The target is the HTH-type transcriptional repressor ComR from Vibrio.

Target sequence: MRVAEFDREKVLCAAMNAFVDKGYNKTSMQDLKQATGLHPGSIYCAFGNKRGLLLAALEHYAQESRQKFENCFDAQPTIREGFRCYFELLLLSCEHQSDCLMQKALSDMHRQDNEMESHICQLLSDWQALITEKIISGQQCGEISSDQTAKMLSQYLVMSIFGLRSYSHLSSEPDVLRGLVDRVLSVLE

Starting binder: MSDLTKEERNERAKEIMERYARRRRELADNGEDTKETLRELAEQFLREMSEISPFARYYFGFFF

The predicted pose of the binder on its target:
């Protein structure tokens, strides 16, 4: 079989499609064979099992998400504009109304696989640490007030991102969501 | 699917991300950010991203 030689990124993306569309618990090895084009034996050899394939896909996604976050700041002259860029893309995403994969994966693993749940929590913590690092940079250069700790501000931003995603399913009025983002980002004043 | 290197894909992604964040903000500044205009903008963004990334479907759904 051509897994390692063919295209790891495409295989991981196809597996992620299956997990997102059906949920982790409902996705069979036959579903994964169909989605990835890999025989179950090749999946076992490359990834160990369904759990190992999910972990590899989530780790790849986390790496891509880290790059997306950094891209927002690379494109902007200031830390505050980098945060604005990131949240502008969040607002645009609300019109697509997609679920957050990490929150869905965490929910699927809760009380089912403590080791996997712990790993997903670590990926989310790593993402929060990136946000914390940017806030520290903003405080050091005087863009962001030091009245609150960078840790507290990053916790607030992470909570707000999850909250905005959930709230957009109840109300997706653009002016409401924009106003909420403006209030969220005002904590960095 | 593009034959771009990973670095070239990332540079293209940066440009696309900046442009669409700016366009969304401009619509809002002009009072033109309706559900319809934003949905069209989101679809255009995903079309451009799909030319350079197999993860385009997940760009919005997994970032947060």
């Amino acid at each position: 079989m051509r897994v390692a030689e063919f295209d790891r990124e495409k295989v991981l993306c196809a597996a992620m499609n299956a997990f997102v569309d059906k949920g982790y618990n409902k996705t069979s090895m036959q579903d994964l064979k169909q989605a990835t084009g890999l025989h179950p034996g090749s999946i076992y050899c490359a990834f160990g099992n369904k759990r190992g394939l999910l972990l590899a896909a989530l780790e790849h996604y986390a790496q891509e998400s880290r790059q997306k976050f950094e891209n927002c700041f690379d494109a902007q002259p200031t830390i505050r504009e980098g945060f604005r860029c990131y949240f502008e893309l969040l607002l645009l995403s609300c019109e697509h109304q997609s679920d957050c994969l990490m929150q869905k994966a965490l929910s699927d693993m809760h009380r089912q696989d403590n080791e996997m749940e712990s790993h997903i929590c670590q990926l989310l913590s790593d993402w929060q640490a990136l946000i914390t690092e940017k806030i520290i940079s903003g405080q050091q250069c005087g863009e962001i007030s030091s009245d609150q700790t960078a840790k507290m501000l990053s916790q607030y931003l992470v909570m707000s991102i999850f909250g905005l995603r959930s709230y957009s399913h109840l109300s997706s009025e653009p002016d409401v969501l924009r106003g909420l983002v403006d209030r969220v980002l005002s904590v960095l004043e | 699917m593009s034959d771009l290197t990973k670095e070239e894909r990332n540079e293209r992604a940066k440009e696309i991300m900046e442009r669409y964040a700016r366009r969304r903000r401009e619509l809002a500044d002009n009072g033109e950010d309706t559900k319809e205009t934003l949905r069209e903008l989101a679809e255009q963004f995903l079309r451009e991203m799909s030319e350079i990334s197999p993860f385009a479907r997940y760009y919005f759904g997994f970032f947060f």

Every structure and every change in binding described here comes from a computational model, not from an experiment.

## Round 1

We begin with two changes to the binder, R24→E and F55→E, and the predicted effect is strongly negative. In the starting design, R24 on the first helix forms a salt bridge with the target's E88, while F55, in the C-terminal loop, rests against the target's C13 and H60. The variant cannot be placed reliably, so we can only infer why: one glutamate would face a like charge, and the other replaces an aromatic contact with a charge. The starting design remains the incumbent.

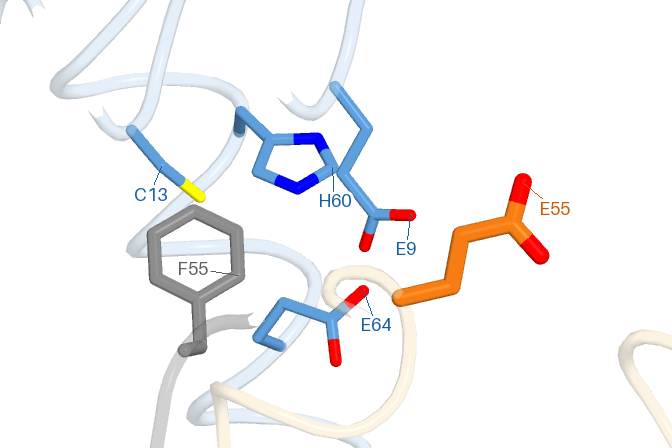
F55→E, with the variant laid onto the earlier pose, shows the old side chain in gray, the new one in orange, and target residues E9, C13, H60 and E64 in blue. Throughout, dashed lines are the polar contacts of just the one model drawn; the text goes by what most predictions agree on, which may be fewer bonds.

## Round 2

With D33→E and F60→A, predicted binding is essentially unchanged. The longer acid at binder loop position 33 keeps the salt bridge to the target's R178 and also reaches P174. Alanine gives up the phenyl ring's contacts with target L92, S93 and H96, only grazing S93. New contacts elsewhere, including binder F45 against target L89, may compensate. Neither change is kept.

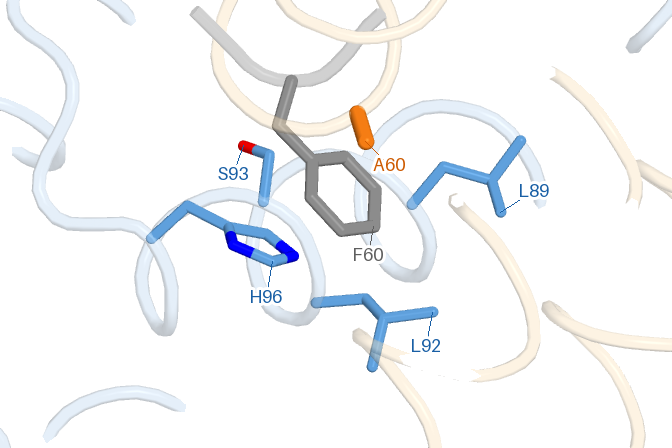
F60→A is shown beside target residues L89, L92, S93 and H96.

## Round 3

The pair A21→G and G61→T underperforms in silico. The methyl group of A21, on the binder's first helix, touches the target's L89; glycine loses that contact and tends to loosen a helix as well. In the loop, threonine preserves the backbone hydrogen bond to target L101. Position 21 shows the more obvious loss, but the changes are not tested separately.

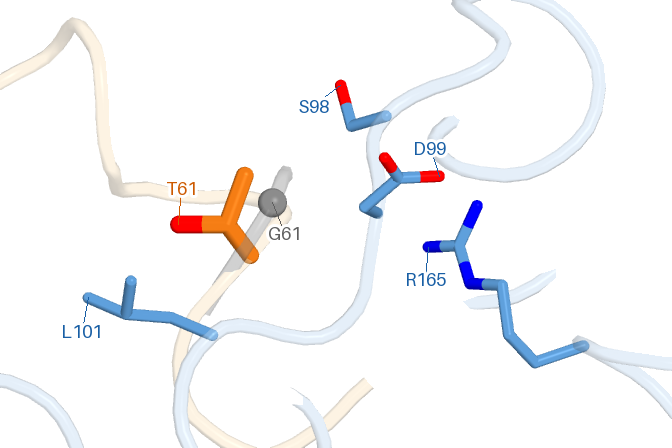
G61→T appears with target residues S98, D99, L101 and R165.

## Round 4

Next come Y58→F and F64→P, and the design is predicted to bind better. Without its hydroxyl, binder residue 58 loses a hydrogen bond to the target's N17, but the ring still lies against M16, N17 and V20 and now meets Y61 too. At the binder's tip, F64 contacts target Y86, L89, L90 and R165. Proline settles instead against M102, L124 and W127, with a backbone hydrogen bond to M102.

Both new side chains are nonpolar, which plausibly suits these largely hydrophobic surroundings. Both are carried forward in the new incumbent.

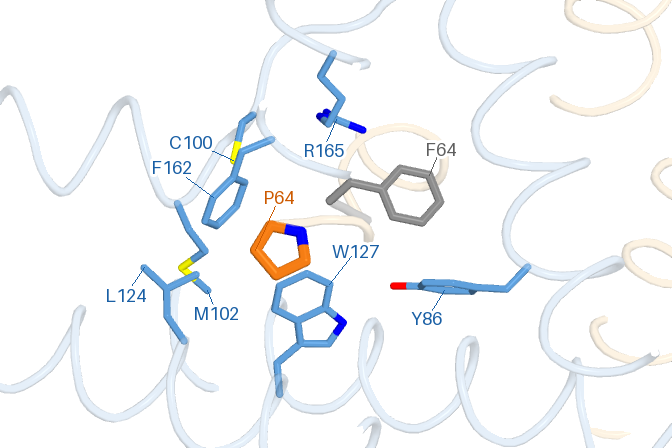
F64→P is drawn among target residues including Y86, M102, L124, W127 and R165.

## Round 5

For N10→D with P64→T, the predicted effect is large and negative. N10, on the binder's first helix, leans on the target's Q67 and hydrogen-bonds to N71. Aspartate, which lacks the amide's hydrogen-bond donor, only brushes them. Threonine at the tip loses proline's bond to target M102 and its close fit with L124 and W127. With both sites loosened, we keep the incumbent.

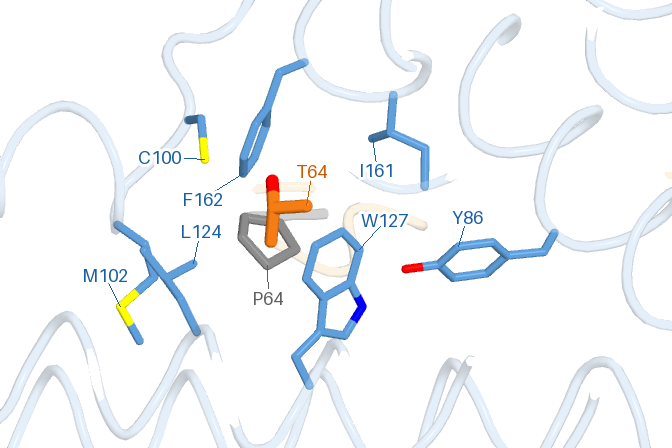
P64→T is shown with nearby target residues, including M102, L124, W127 and F162.

## Round 6

The binder carrying K6→R and M17→H is predicted to bind much worse. Arginine, on the first helix, gains salt bridges to the target's E9 and E64, where lysine only skims Q63. Histidine keeps methionine's neighbors, target K68, N71 and L89. These contacts do not explain the drop, although binder N10 does lose its hydrogen bond to target N71. Extra salt bridges are no guarantee, and both changes are discarded.

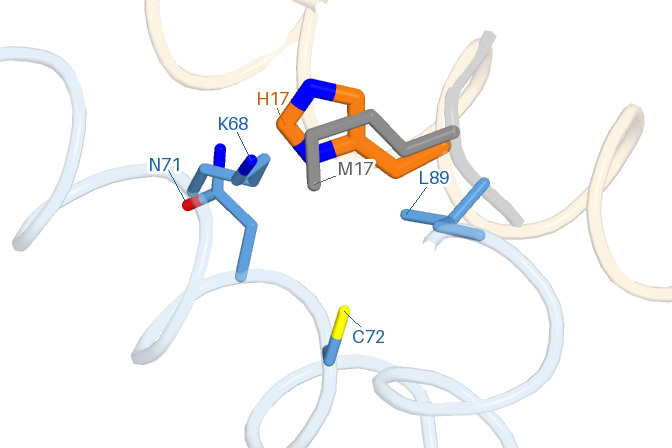
M17→H is seen against target residues K68, N71, C72 and L89.

## Round 7

Now N10→D is paired with A13→P, and the result underperforms badly in silico. Aspartate has no lasting contact with the target, leaving Q67 and N71 without their partner. Binder A13 rests on target K68, whereas proline just grazes N71. Proline within a helix also removes a backbone hydrogen bond, so it may distort this stretch. The incumbent stands.

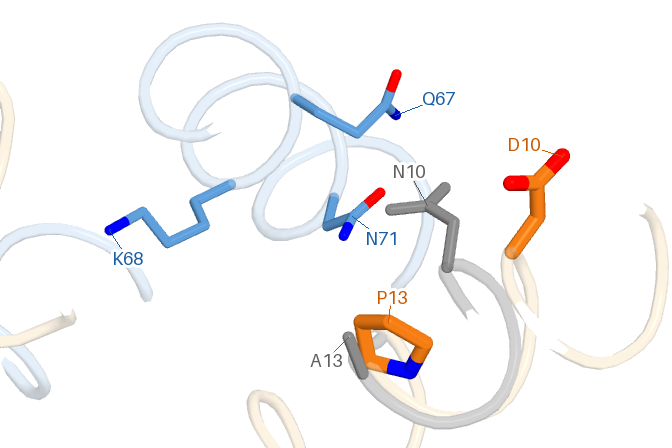
N10→D and A13→P are shown opposite target residues Q67, K68 and N71.

## Round 8

Two changes in the binder's loop, P54→L and F60→G, have a strongly negative predicted effect. Leucine touches the same target residues as proline, E9, K10 and C13. Glycine loses the ring's contacts with target L92, S93 and H96, and a backbone hydrogen bond to R165.

Recall that alanine at 60 was tolerated in round 2, so losing the ring is an incomplete explanation. Trading away proline while adding glycine may leave the loop too flexible. Neither is kept.

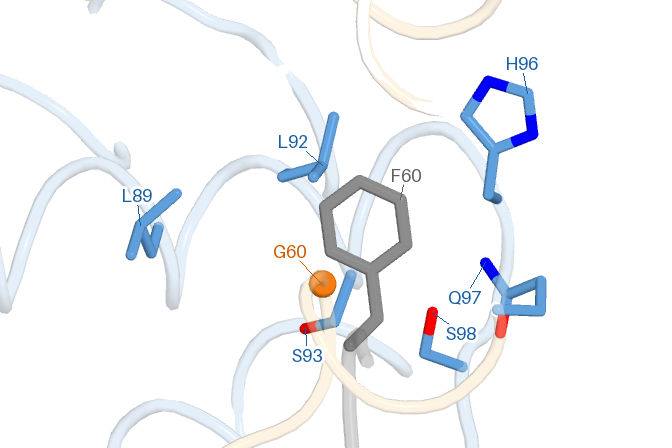
F60→G is drawn with target residues including L92, S93, H96 and S98.

## Round 9

Take N10→H together with K14→N: predicted binding is far worse. On the binder's first helix, histidine hydrogen-bonds to the target's E64 in place of asparagine's contacts with Q67 and N71. Residue 14 stays against target N71 and gains a backbone hydrogen bond there, but a short, neutral side chain cannot keep lysine's salt bridge to D74. The new bonds apparently fall short of the old, and the incumbent stays.

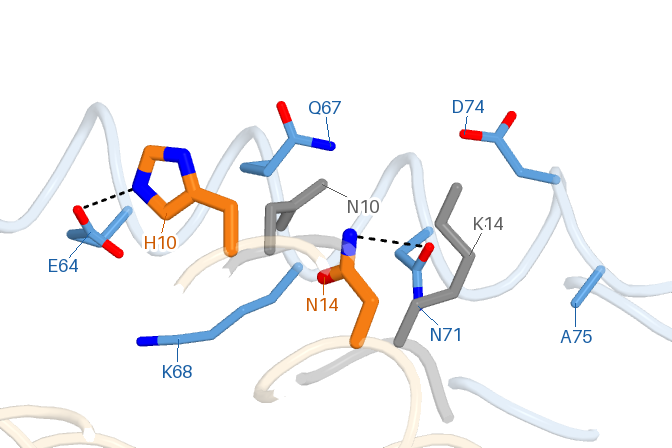
K14→N and N10→H appear with target residues including E64, Q67, N71 and D74.

## Round 10

With A28→V and D33→N, the design is predicted to bind worse. Valine, in the binder's first helix, touches the target's R178 just as alanine does. Asparagine picks up target P174 and a hydrogen bond to D175, but forfeits the salt bridge to R178. Glutamate kept that bridge in round 2 with no overall loss, which suggests that the negative charge is useful. We retain neither change.

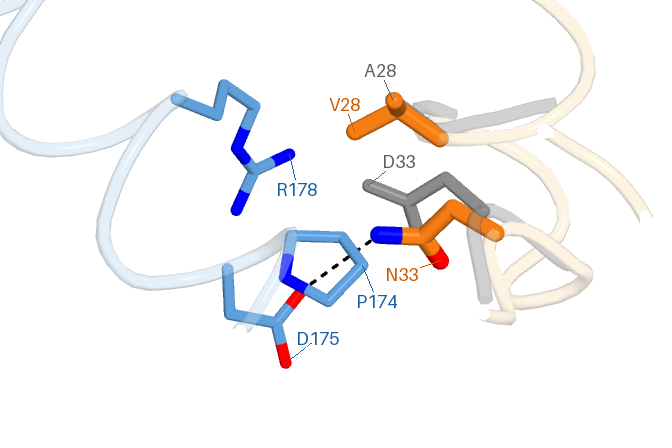
D33→N and A28→V are shown near target residues P174, D175 and R178.

## Round 11

Here the changes are M17→Q and F62→I, and the variant outperforms the incumbent in silico. Glutamine, on the binder's first helix, keeps methionine's contacts with target K68, N71 and L89, and adds hydrogen bonds to the K68 backbone and to N71. A flexible chain with a polar tip seems well matched to this mixed surface; histidine in round 6 made no such bonds.

In the loop, isoleucine retains target K68, Y86 and L89, while giving up S65 and a backbone hydrogen bond to Y61. Binder F58 now makes a backbone bond to that tyrosine. We cannot divide the credit, and both changes enter the new incumbent.

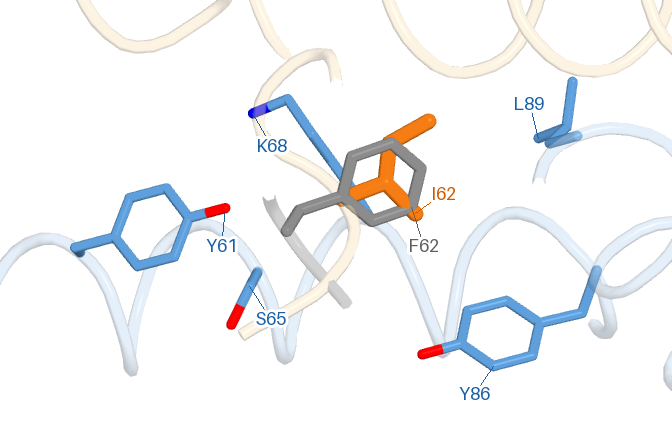
F62→I is shown among target residues Y61, S65, K68, Y86 and L89.

## Round 12

The predicted effect of R9→N and P64→K is sharply negative. In the incumbent, R9 on the first helix forms a salt bridge with the target's E9, and the terminal proline nestles against M102, L124 and W127. The model finds no dependable placement for the variant. Presumably asparagine cannot replace the charge pairing, and lysine suits that hydrophobic site poorly. Both are dropped.

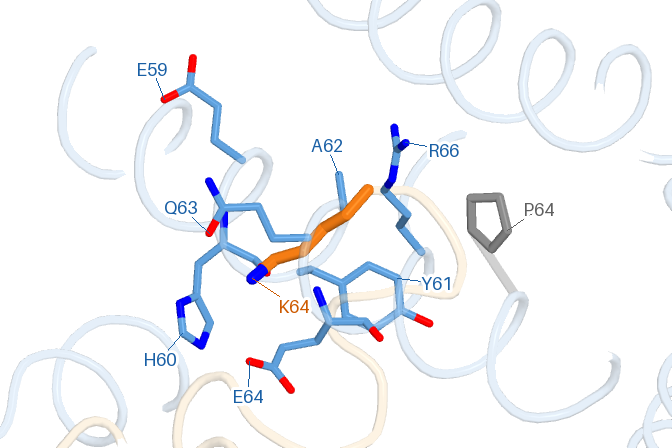
P64→K, with the variant laid onto the earlier pose, is drawn with target residues E59 through E64 and R66.

## Round 13

Combining N10→H with R24→F gives a binder that underperforms by a wide margin in silico. This time histidine hydrogen-bonds to the target's Q67, but the link to N71 is again missing. Phenylalanine still lies against target E88 and L91, yet loses L92 and arginine's salt bridge to E88. Binder R25 forms its own bridge to E88, evidently without rescuing the design. The incumbent holds.

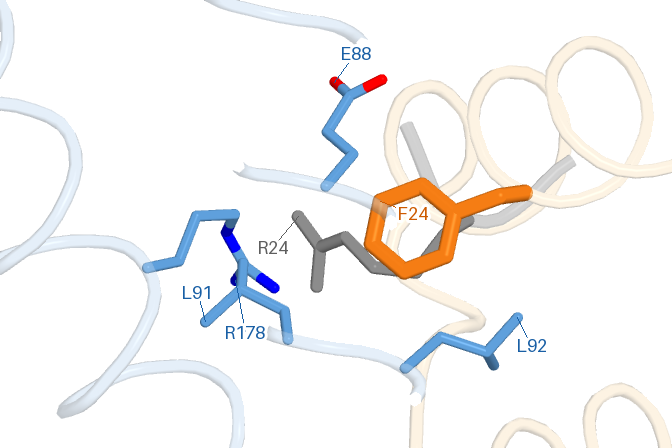
R24→F appears beside target residues E88, L91, L92 and R178.

## Round 14

N10→R and I62→K leave the design predicted to bind worse. Arginine keeps the contact with the target's Q67 but not the hydrogen bond to N71. Lysine leaves isoleucine's site at target K68, Y86 and L89 and only brushes H96 and Q97. A positive charge is probably unwelcome between hydrophobic side chains and another lysine. Neither change goes forward.

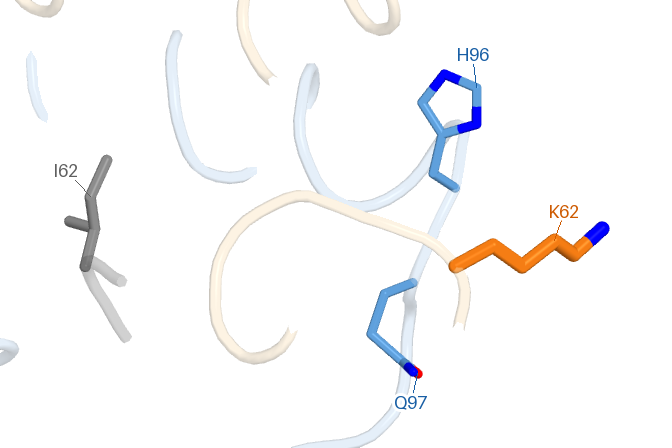
I62→K, with the old binder laid onto the new pose, is shown near target residues H96 and Q97.

## Round 15

For A21→S and E43→D, the model predicts much worse binding. Serine still touches the target's C85 but loses L89, as glycine did in round 3. On the binder's second helix, E43 has no persistent target contact, and aspartate only skims H96. Both replacements favor helices less than the originals do, which may contribute, but the small local differences hardly explain so large a drop. We keep the incumbent.

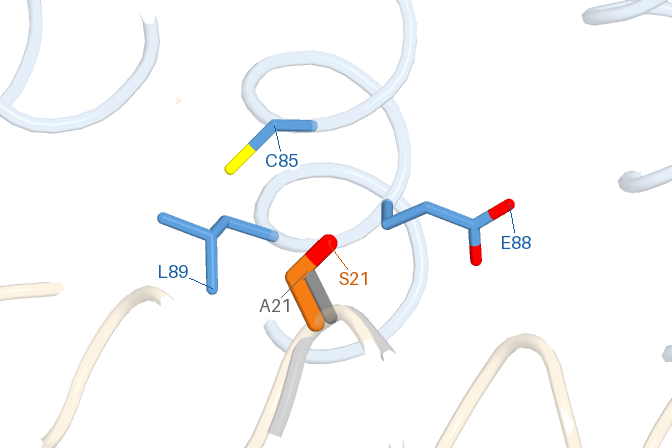
A21→S is drawn with target residues C85, E88 and L89.

## Round 16

The variant with N10→G and Y20→N falls far behind the incumbent in silico. Glycine has no side chain to offer the target's Q67 and N71. Residue 20 only grazes target L89 and L92 before and after, but its neighbors on the first helix suffer: binder Q17 and A21 both lose L89. The tyrosine may help support the binder's own fold. Both changes are set aside.

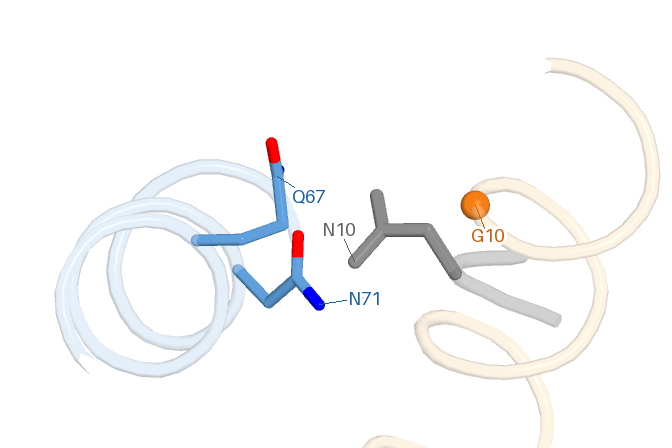
N10→G is shown facing target residues Q67 and N71.

## Round 17

With P54→L and F63→L, both in the binder's loop, the predicted effect is negative. Leucine 54 keeps the target's E9 and C13 and adds K10. Leucine 63 holds on to a backbone hydrogen bond with target Y61 and rests against that residue, but abandons Y86, L89 and L90. The larger ring may be needed to fill that patch, though losing proline's stiffness could also count. The incumbent is unchanged.

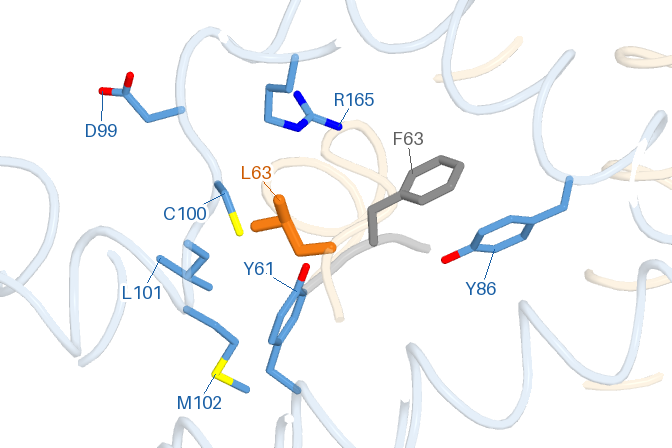
F63→L appears with target residues including Y61, Y86, L101 and R165.

## Round 18

The pair P54→K and G61→Y is predicted to bind far worse. Lysine loses proline's contacts with the target's E9 and C13 and finds no stable replacement. Tyrosine, for all its bulk, only skims target K68 and H96, and the glycine it replaces also has only glancing contacts. Since binder F55 loses target M16 as well, the loop may have changed shape. Neither change is adopted.

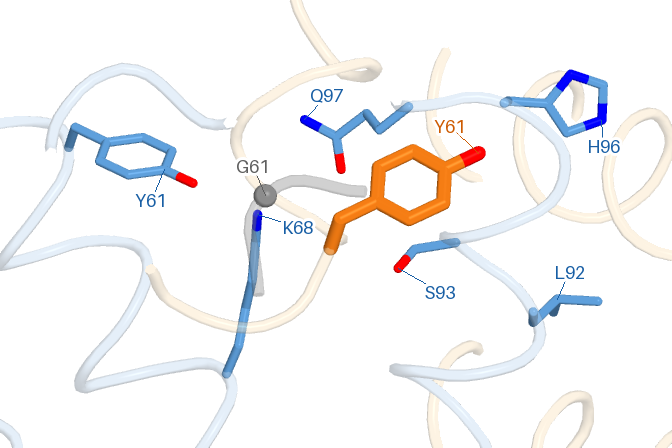
G61→Y is shown with target residues including Y61, K68, L92 and H96.

## What the predictions favor

The best design overall is the one from round 11. It carries M17→Q, Y58→F, F62→I and F64→P, and it is predicted to bind much better than the start, with a confidently modelled interface.

Final binder: MSDLTKEERNERAKEIQERYARRRRELADNGEDTKETLRELAEQFLREMSEISPFARFYFGIFP

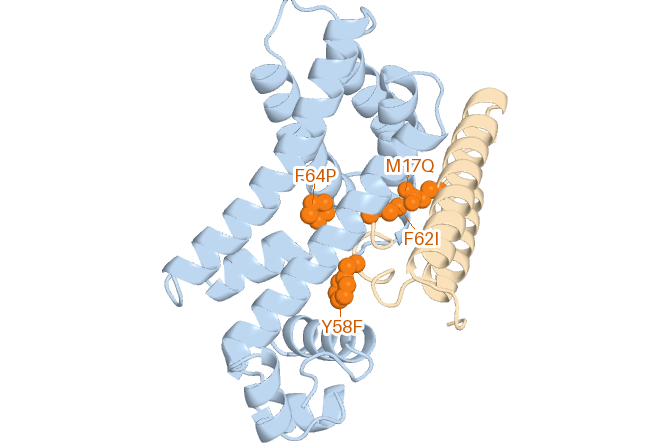
The whole final complex has the target in pale blue and the binder in pale orange, with orange spheres marking side chains that differ from the start.

Because the changes come in pairs, the preferences at single positions are inferences. Along the binder's first helix, the predictions favor matched polar partners: R9 for target E9, K14 for D74, R24 for E88, and amides at 10 and 17 for N71. Every variant replacing N10 underperforms in silico, always alongside another change. Alanine suits position 21, against target C85 and L89, and an acid at loop position 33 suits R178. The binder's second helix, little tested here, sets L41 and F45 against target L92 and pairs K35 with E173.

In the C-terminal loop, the predictions favor mostly nonpolar side chains. Binder P54, F55 and F58 cover the target's surface around C13, M16 and V20, while I62 and F63 meet Y86 and L89, and P64 meets M102, L124 and W127. Beside them, binder R57 pairs with target D21 and D99, and Y59 hydrogen-bonds to R165. Binder position 60 may tolerate alanine, while 61 is best left as glycine.

The modelled results argue against putting charges on those nonpolar loop positions, removing the established salt bridges, or introducing glycine or proline into the first helix.